The binder, an antibody Fv, covered one helix of a heavy-metal-associated domain-containing protein from Anaerolineaceae, together with neighbouring loop and strand residues. Along this helix, histidines gave way to an exposed methionine, glutamates and a glycine.

Target sequence: MNKTYTIPNIHCQHCVHTVKMELEGIEGVEKINVDLNTKKASVTFNPPEVEQTILKTLTEIGYPAES

Starting design: VH: QVQLPESGPRLVKPSETLSLTCSVSGESISKPLRRWTWIRQHPGKGLEWIGNIFRGGNALYSPSLKTRLTISIDTSKNQFYLRLNSATAADTAVYYCARYLLMGDPDSDGYEVFDVWGQGTTVTVSS VL: DIVMTQSPLSLPVTPGEPASISCRSSQSVVDSNGVSLLDWYLQKPGQSPQLLIYLASNRASGVPDRFSGSGSGTYFTLKISRVEAEDVGVYYCMQNLDRLFTFGQGTKVEIK

In silico complex, binder last:
């Protein structure tokens, strides 16, 4: 499954590294790309239930995704 | 202040499983931006990365070892583990646990380093 | 798999003289931001490794300014401007591109 999240709190390269490192650590996440300019994270993951962990992690680290 | 003592059997018989524990003290293993890492050093030779595990349970393994290797984490015990199946004499080494950490100020690019290492534990695989 | 090759593997030195260690990667270790993901570690006798240089050229906290790193892409150099007795040990380069780590073979620096 592939989804793109808008993360308004991304504003620096350190932010990008933070989001990348934490999402890559989730079991089931296969690929991630975080773009500073668009503030978007594109995530490939399997199974679909992994999305719940992705969204929870983003909130916990201070980078909640927009609905 | 963070310490990473390694523990486990020092002698393992060939074909048996090598099992080690890293006990993390001085911080929670569930803190973000860490990879809890195993690295080994063969007698008279260099360092070899074995693999690491994130707080969420995802593990990355050295391609040369991945078919025999399991790394796991228990956040309630503040520990992570190495399990290497089908041990051979080539697995004789000093085994280190290490913390891989994203560092740097918020206005910097950040950088990731092994900043804390355990003391190392020697494991011998021998009949 | 990125192979890191160090030269020399053994480096006997005279105190007060310079020393130089090279590290070559089998492919570029530059990330998408143009940063070389190359670190240097020192393992002193009887000790665990410790960080010396990060991102090719930055000294870690507490590392004396006689240590300097340089290079980019596939070729990197660690220099000690004036070797001291406390600088003995094994020096390792390490790359971290794509989150799979590989170390060089190590360079043993010892006083002759």
């Amino acid at each position: 499954m592939n989804k793109t999240y808008t993360i308004p709190n991304i504003h620096c390269q350190h932010c990008v590294h933070t989001v990348k490192m934490e999402l890559e650590g989730i079991e089931g996440v296969e690929k991630i790309n975080v773009d500073l300019n668009t503030k978007k994270a594109s995530v490939t993951f399997n199974p679909p239930e992994v999305e719940q962990t992705i969204l929870k992690t983003l909130t916990e680290i201070g980078y909640p995704a927009e609905s | 202040q963070v310490q990473l003592p390694e523990s486990g059997p020092r002698l393992v018989k060939p074909s048996e499983t090598l099992s080690l524990t890293c006990s993390v003290s001085g911080e929670s293993i569930s803190k973000p931006l860490r990879r809890w890492t195993w690295i080994r050093q063969h007698p008279g030779k260099g360092l070899e990365w074995i693999g690491n595990i994130f707080r969420g349970g995802n593990a990355l393994y050295s391609p040369s070892l991945k078919t025999r290797l399991t790394i796991s984490i228990d956040t309630s015990k503040n520990q992570f583990y190495l399990r290497l199946n089908s041990a051979t004499a080539a697995d004789t080494a000093v085994y280190y646990c290490a913390r891989y950490l994203l560092m740097g100020d918020p206005d910097s690019d950040g950088y990731e380093v092994f900043d804390v290492w355990g003391q190392g534990t020697t494991v011998t695989v021998s009949s | 798999d990125i192979v890191m090759t160090q030269s020399p593997l053994s480096l006997p030195v005279t105190p007060g003289e310079p020393a130089s260690i090279s590290c070559r990667s089998s492919q570029s270790v530059v990330d998408s931001n143009g940063v070389s993901l190359l670190d240097w570690y020192l393992q002193k006798p009887g000790q665990s490794p410790q960080l010396l240089i990060y991102l090719a050229s930055n000294r870690a906290s507490g590392v004396p300014d006689r240590f300097s790193g340089s290079g980019s892409g596939t070729y990197f150099t660690l220099k000690i401007s004036r070797v001291e007795a406390e600088d003995v040990g094994v020096y390792y380069c390490m790359q971290n591109l794509d989150r799979l780590f590989t170390f060089g073979q190590g360079t043993k620096v010892e006083i002759k």

All structures and outcomes described here are computational predictions, and none was measured experimentally. Binder residues are marked HC (heavy chain) or LC (light chain) and numbered sequentially along each chain; unmarked residues belong to the target. Each variant was built on and compared with the baseline, the best design up to that point.

Variant 1 combined HC R55S, HC D109G and LC R99P and scored far below the starting design. HC R55 in CDR-H2 had formed a salt bridge with E22, HC D109 had grazed Q13, H14 and H17, and LC R99 in CDR-L3 had rested against E24. The variant could not be placed reliably, leaving the cause unresolved.

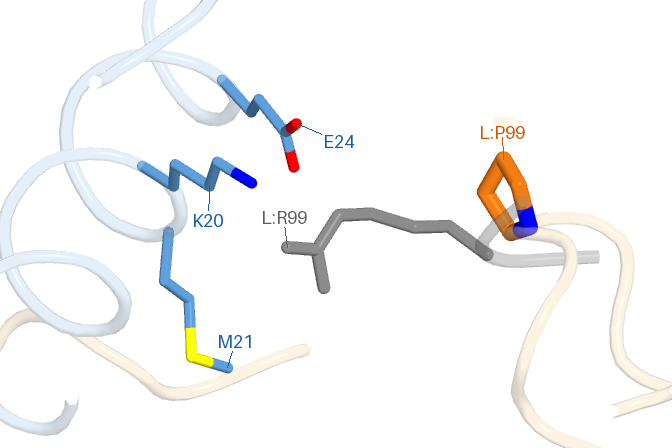
LC R99P near K20, M21 and E24, overlaid on the baseline pose, with the old side chain gray, the new one orange and target residues blue. Throughout, dashed lines are the polar contacts of just the one model drawn; the discussion ignores those that don't recur across predictions.

In variant 2, HC R55L, HC L102N and HC D109Q were predicted to be severely damaging. No dependable binding mode emerged. HC L102 in CDR-H3 had lain against H14, H17 and T18, and a polar amide may have been a poor substitute there, although the charges at the other positions were removed too.

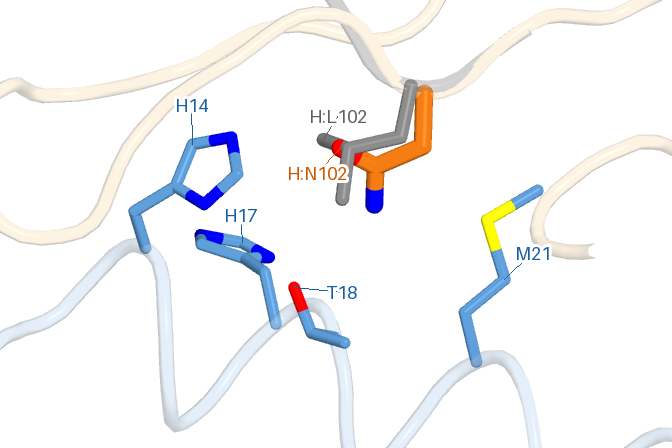
HC L102N overlaid on the baseline pose, with H14, H17, T18 and M21.

Predicted affinity decreased sharply with HC R34K, HC F54L and HC G110Q (variant 3), and the pose became uncertain. HC R34 and HC G110 had only brushed M21 and H14, respectively, whereas HC F54 had covered G25. Glycine leaves a flat patch on a helix, which an aromatic ring may cover better than leucine.

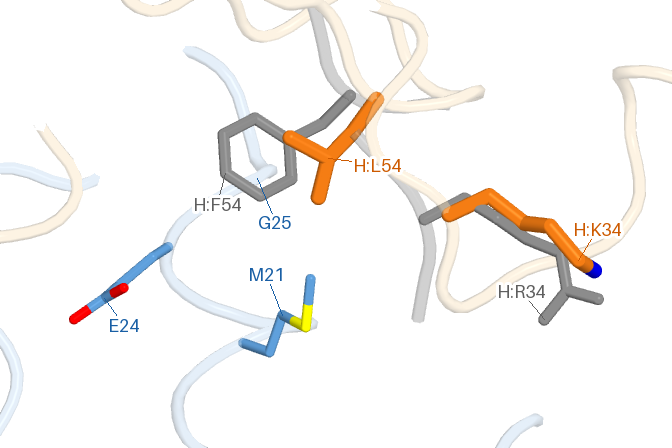
HC F54L and HC R34K overlaid on the baseline pose, with M21, E24 and G25.

Variant 4 carried HC R55E, HC L102F and HC D109N and scored below the baseline. HC E55 held no stable contact, plausibly being repelled by E22. HC F102 kept H14 and H17 but lost T18, while HC L33 in CDR-H1 lost T18 and its backbone hydrogen bond to E22. Gains elsewhere, including HC N109 against Q13, did not compensate.

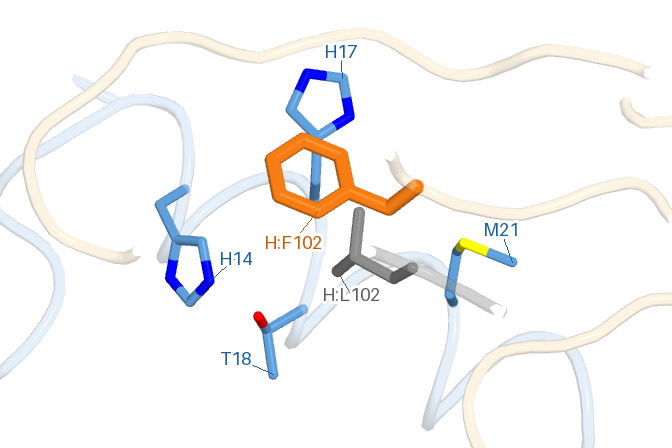
HC L102F beside H14, H17, T18 and M21.

HC P106Q and HC S108T (variant 5) were predicted to be tolerated, with essentially no change, and were not retained. HC Q106 exchanged glancing contacts with C12 and H14 for a hydrogen bond to Y63, and HC T108 skimmed H14 as the serine had. An added hydrogen bond at an exposed edge may barely repay the water it displaces.

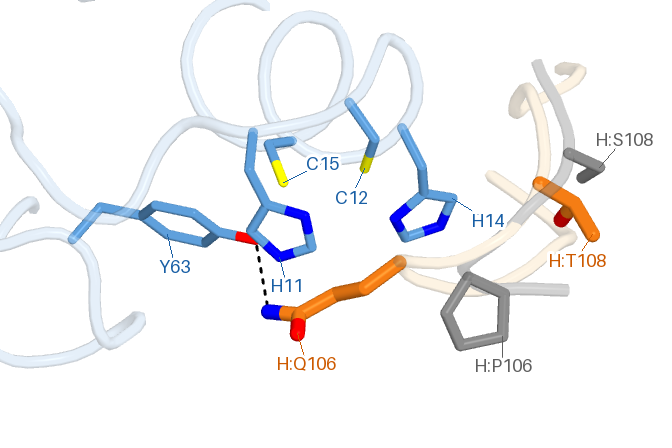
HC P106Q and HC S108T with H11, C12, H14, C15 and Y63.

With HC G57A, HC N58P and HC E112D (variant 6), predicted affinity decreased. HC N58 had hydrogen-bonded to the E24 backbone and lain along G25, I26 and E27; proline, lacking a donor, kept none of this. The pose shifted: HC A57 met G25, HC D112 bonded to H14 where the glutamate had touched M21, and the HC R35 salt bridge moved from E24 to E22.

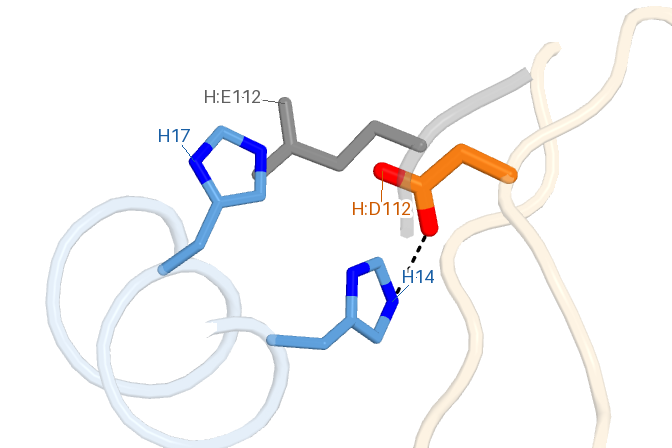
HC E112D with H14 and H17, the earlier binder overlaid on the new pose.

Variant 7, with HC P32M, HC G104S and LC R99Y, scored level with the baseline and was set aside. HC M32 lay against E22 and I61, where proline had only grazed E22, and HC S104 remained marginal at H14. LC Y99 rested on E24 as arginine had, suggesting that this contact did not require a positive charge.

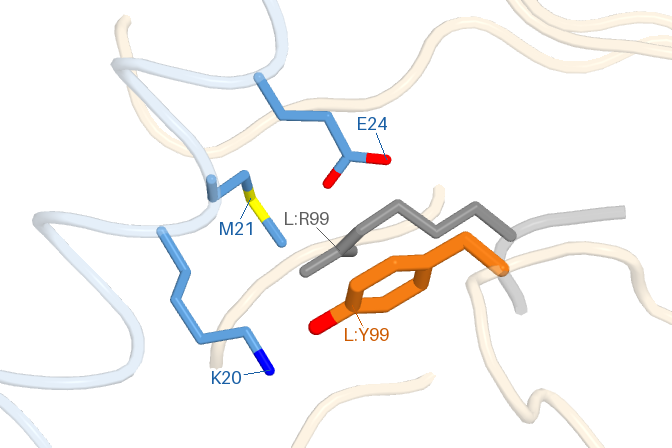
LC R99Y beside K20, M21 and E24.

HC L102M and HC S108N (variant 8) were predicted to be damaging. Methionine preserved the contacts with H14, H17 and T18 and added M21, while HC N108 lost a faint contact with H14. These changes did not readily explain the decrease, although ordering a flexible methionine may carry a cost.

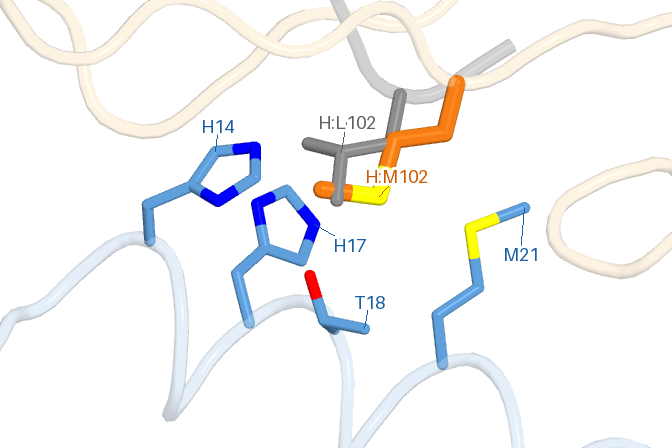
HC L102M with H14, H17, T18 and M21.

For HC R55K, HC E112S and LC V35I (variant 9), predicted affinity increased, and this design became the baseline. HC K55 kept the positive charge but made no stable contact, so the E22 salt bridge appeared dispensable here. HC S112 largely withdrew from M21, and HC L102 now reached it. LC I35 in CDR-L1 met Q13, which valine had not, and the LC L97 backbone bonded to K20. Removing an acid near an acidic helix may have helped, but no edit was isolated.

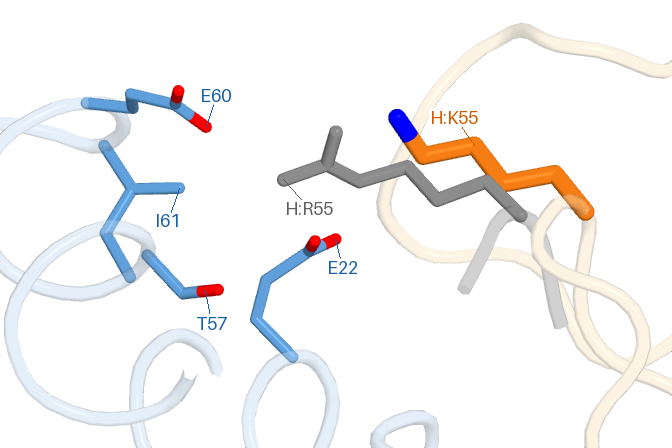
HC R55K with E22, T57, E60 and I61.

Variant 10 introduced HC L102T and HC G110S and scored far below this new baseline. The shorter threonine lost H14 and T18 and only brushed H17 and M21, probably underfilling the site. HC S110 moved against H14, but hydrogen bonds from HC D107 to H11, HC D109 to H14 and LC S32 to N33 disappeared.

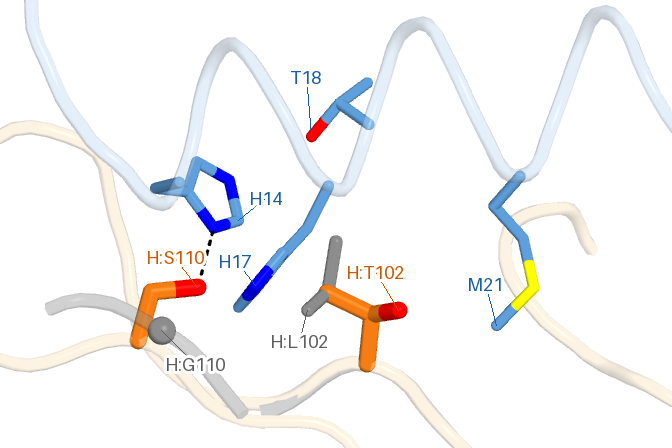
HC L102T and HC G110S with H14, H17, T18 and M21.

A large decrease in predicted affinity followed HC L33A and HC L102Q (variant 11). HC A33 retained the backbone bond to E22 but lost the leucine's packing on T18 and E22. HC Q102 hydrogen-bonded to H14 and T18 and gave up M21. Polar contacts apparently could not replace the nonpolar cover of the two leucines.

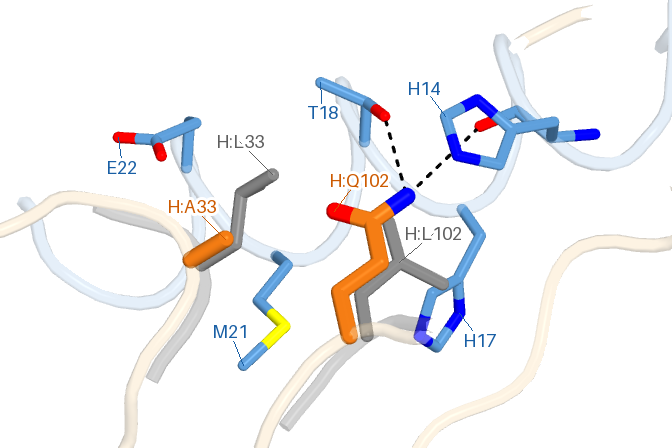
HC L102Q and HC L33A with H14, H17, T18, M21 and E22.

Variant 12, bearing HC F54Q and HC K55Y, was predicted to be strongly damaging and yielded no trustworthy pose. HC F54 had covered E24 and G25, whereas HC K55 had lacked a lasting contact. Loss of the ring was a plausible cause, as was loss of positive charge near the glutamates.

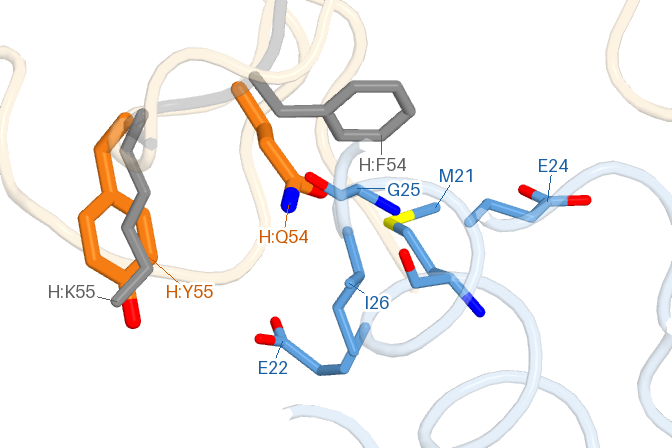
HC F54Q and HC K55Y overlaid on the baseline pose, with M21, E22, E24, G25 and I26.

HC L33S, HC G104T and HC Y111I (variant 13) scored far below the baseline. HC S33 added a hydrogen bond to E22 but surrendered the packing on T18 and E22. HC T104 pressed against H14 in place of glycine's backbone bond, and HC I111 scarcely reached H17. Bonds to H11 and K20 also vanished, suggesting that the CDR3 loops had been disturbed.

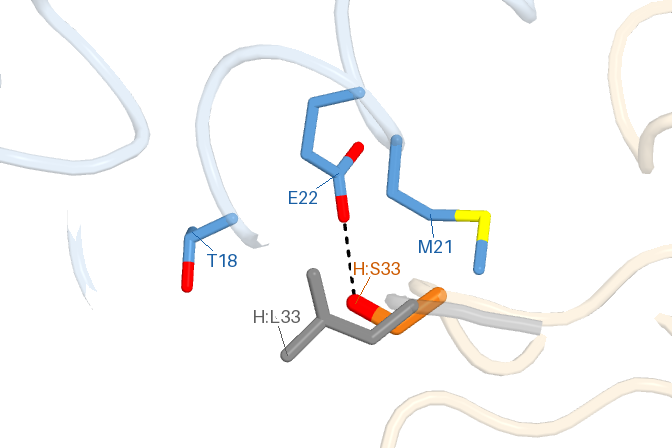
HC L33S beside T18, M21 and E22.

Predicted affinity decreased steeply for HC P32R, HC F54K and LC I35Q (variant 14), which could not be positioned with confidence. The original residues had bordered E22, covered E24 and G25, and contacted Q13, respectively. Added positive charge near the glutamates apparently did not offset the loss of nonpolar side chains.

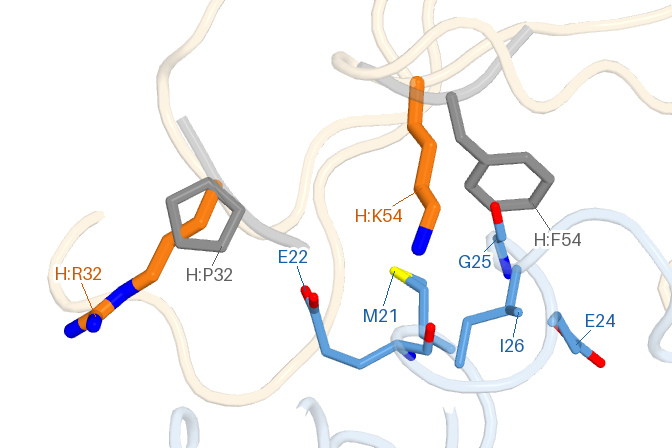
HC F54K and HC P32R overlaid on the baseline pose, with M21, E22, E24, G25 and I26.

In variant 15, HC P32K, HC D109H and LC S32Q were predicted to be highly damaging. HC K32 remained at the fringe of E22, and HC H109 only grazed Q13, losing the main-chain bond to H14. LC Q32 spread over N33, V34 and D35 but lost serine's hydrogen bond to N33, perhaps being too long for it.

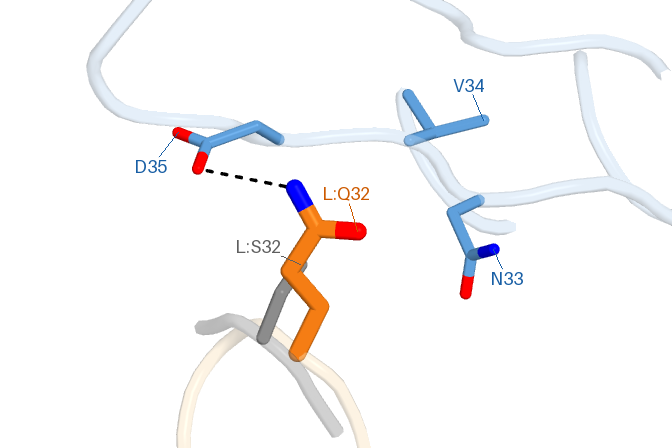
LC S32Q beside target residues N33, V34 and D35.

Variant 16 paired HC F54L with HC N58G and scored far below the baseline. HC L54 kept G25 but contacted E22 instead of E24. HC G58 forfeited the asparagine's bonds to the E24 and I26 backbone and nearly all its packing. Distant bonds to H14, N33 and V34 were also lost, suggesting that CDR-H2 helped to orient the whole Fv.

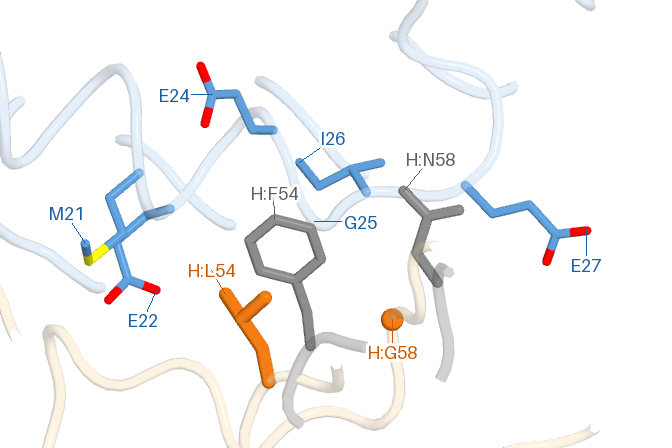
HC N58G and HC F54L with M21, E22, E24, G25, I26 and E27.

HC D105A and LC N96E (variant 17) decreased predicted affinity. HC A105 skimmed H14 just as aspartate had, and LC E96 lost a weak contact with K20 without forming a salt bridge. LC I35 left Q13 and the neighbouring LC L97 lost its bond to K20, so the cost may have been indirect.

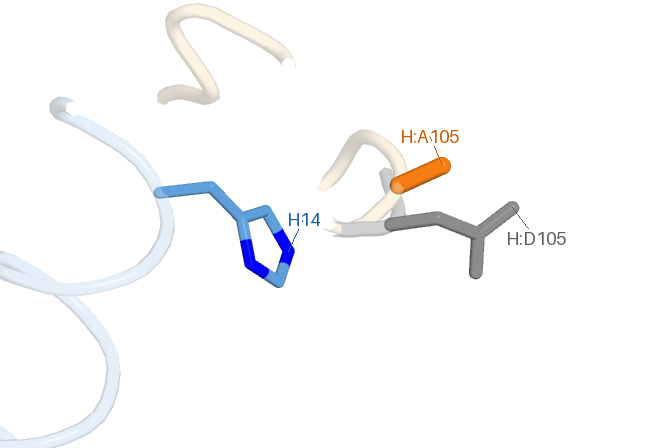
HC D105A beside H14.

Variant 18, comprising HC L101A and HC Y111F, was predicted to be advantageous and became the baseline. Neither original residue had held a stable target contact; HC A101 still had none, and HC F111 only brushed H17. The HC G110 backbone gained a bond to H17, and HC L33 took over M21 from HC L102. The benefit may have arisen from how CDR-H3 settled.

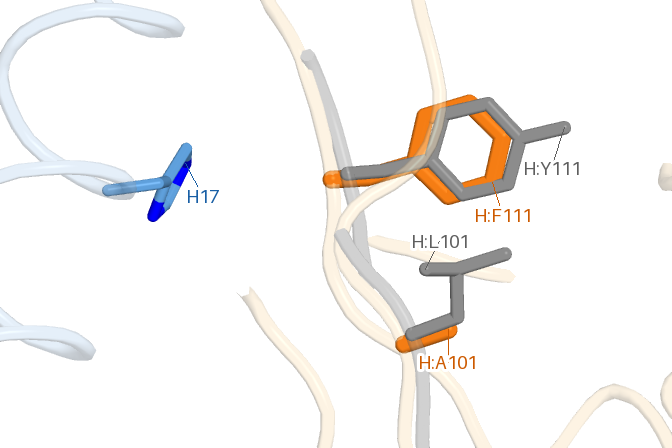
HC Y111F and HC L101A with H17.

Variant 18 was the best design overall, scoring far above the start with a confidently predicted interface. It carried HC R55K, HC L101A, HC Y111F, HC E112S and LC V35I.

Final design: VH: QVQLPESGPRLVKPSETLSLTCSVSGESISKPLRRWTWIRQHPGKGLEWIGNIFKGGNALYSPSLKTRLTISIDTSKNQFYLRLNSATAADTAVYYCARYALMGDPDSDGFSVFDVWGQGTTVTVSS VL: DIVMTQSPLSLPVTPGEPASISCRSSQSVVDSNGISLLDWYLQKPGQSPQLLIYLASNRASGVPDRFSGSGSGTYFTLKISRVEAEDVGVYYCMQNLDRLFTFGQGTKVEIK

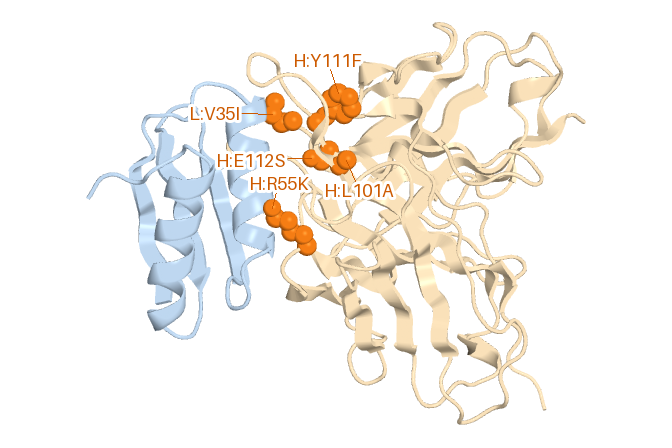
The final complex, with the target pale blue, the binder pale orange and side chains differing from the start as orange spheres.

Because edits always came in groups, preferences at single positions remained inferences. The predictions favored nonpolar cover along the helix: HC L102 over H14, H17 and T18, HC L33 over T18, M21 and E22, HC Y100 on M21, and aromatic HC F54 over E24 and G25. Around this core they favored HC N58 against G25 and E27, HC R35 paired with E24, and a basic residue at HC 55. Backbone bonds from HC G104, HC S108 and HC G110 held H14 and H17, and that of LC L97 held K20. Short polar LC S32 and LC N33 engaged the N33 to L36 stretch, while LC R99 reached E24, V29 and E30.

The predictions disfavored shrinking either core leucine or making it polar, and even methionine or phenylalanine at HC 102 appeared only in poorer variants. Replacing HC F54, HC N58 or HC D109 likewise always accompanied a decrease. Extra contacts alone were no guide, and the predicted gains came from peripheral edits that left the nonpolar core in place.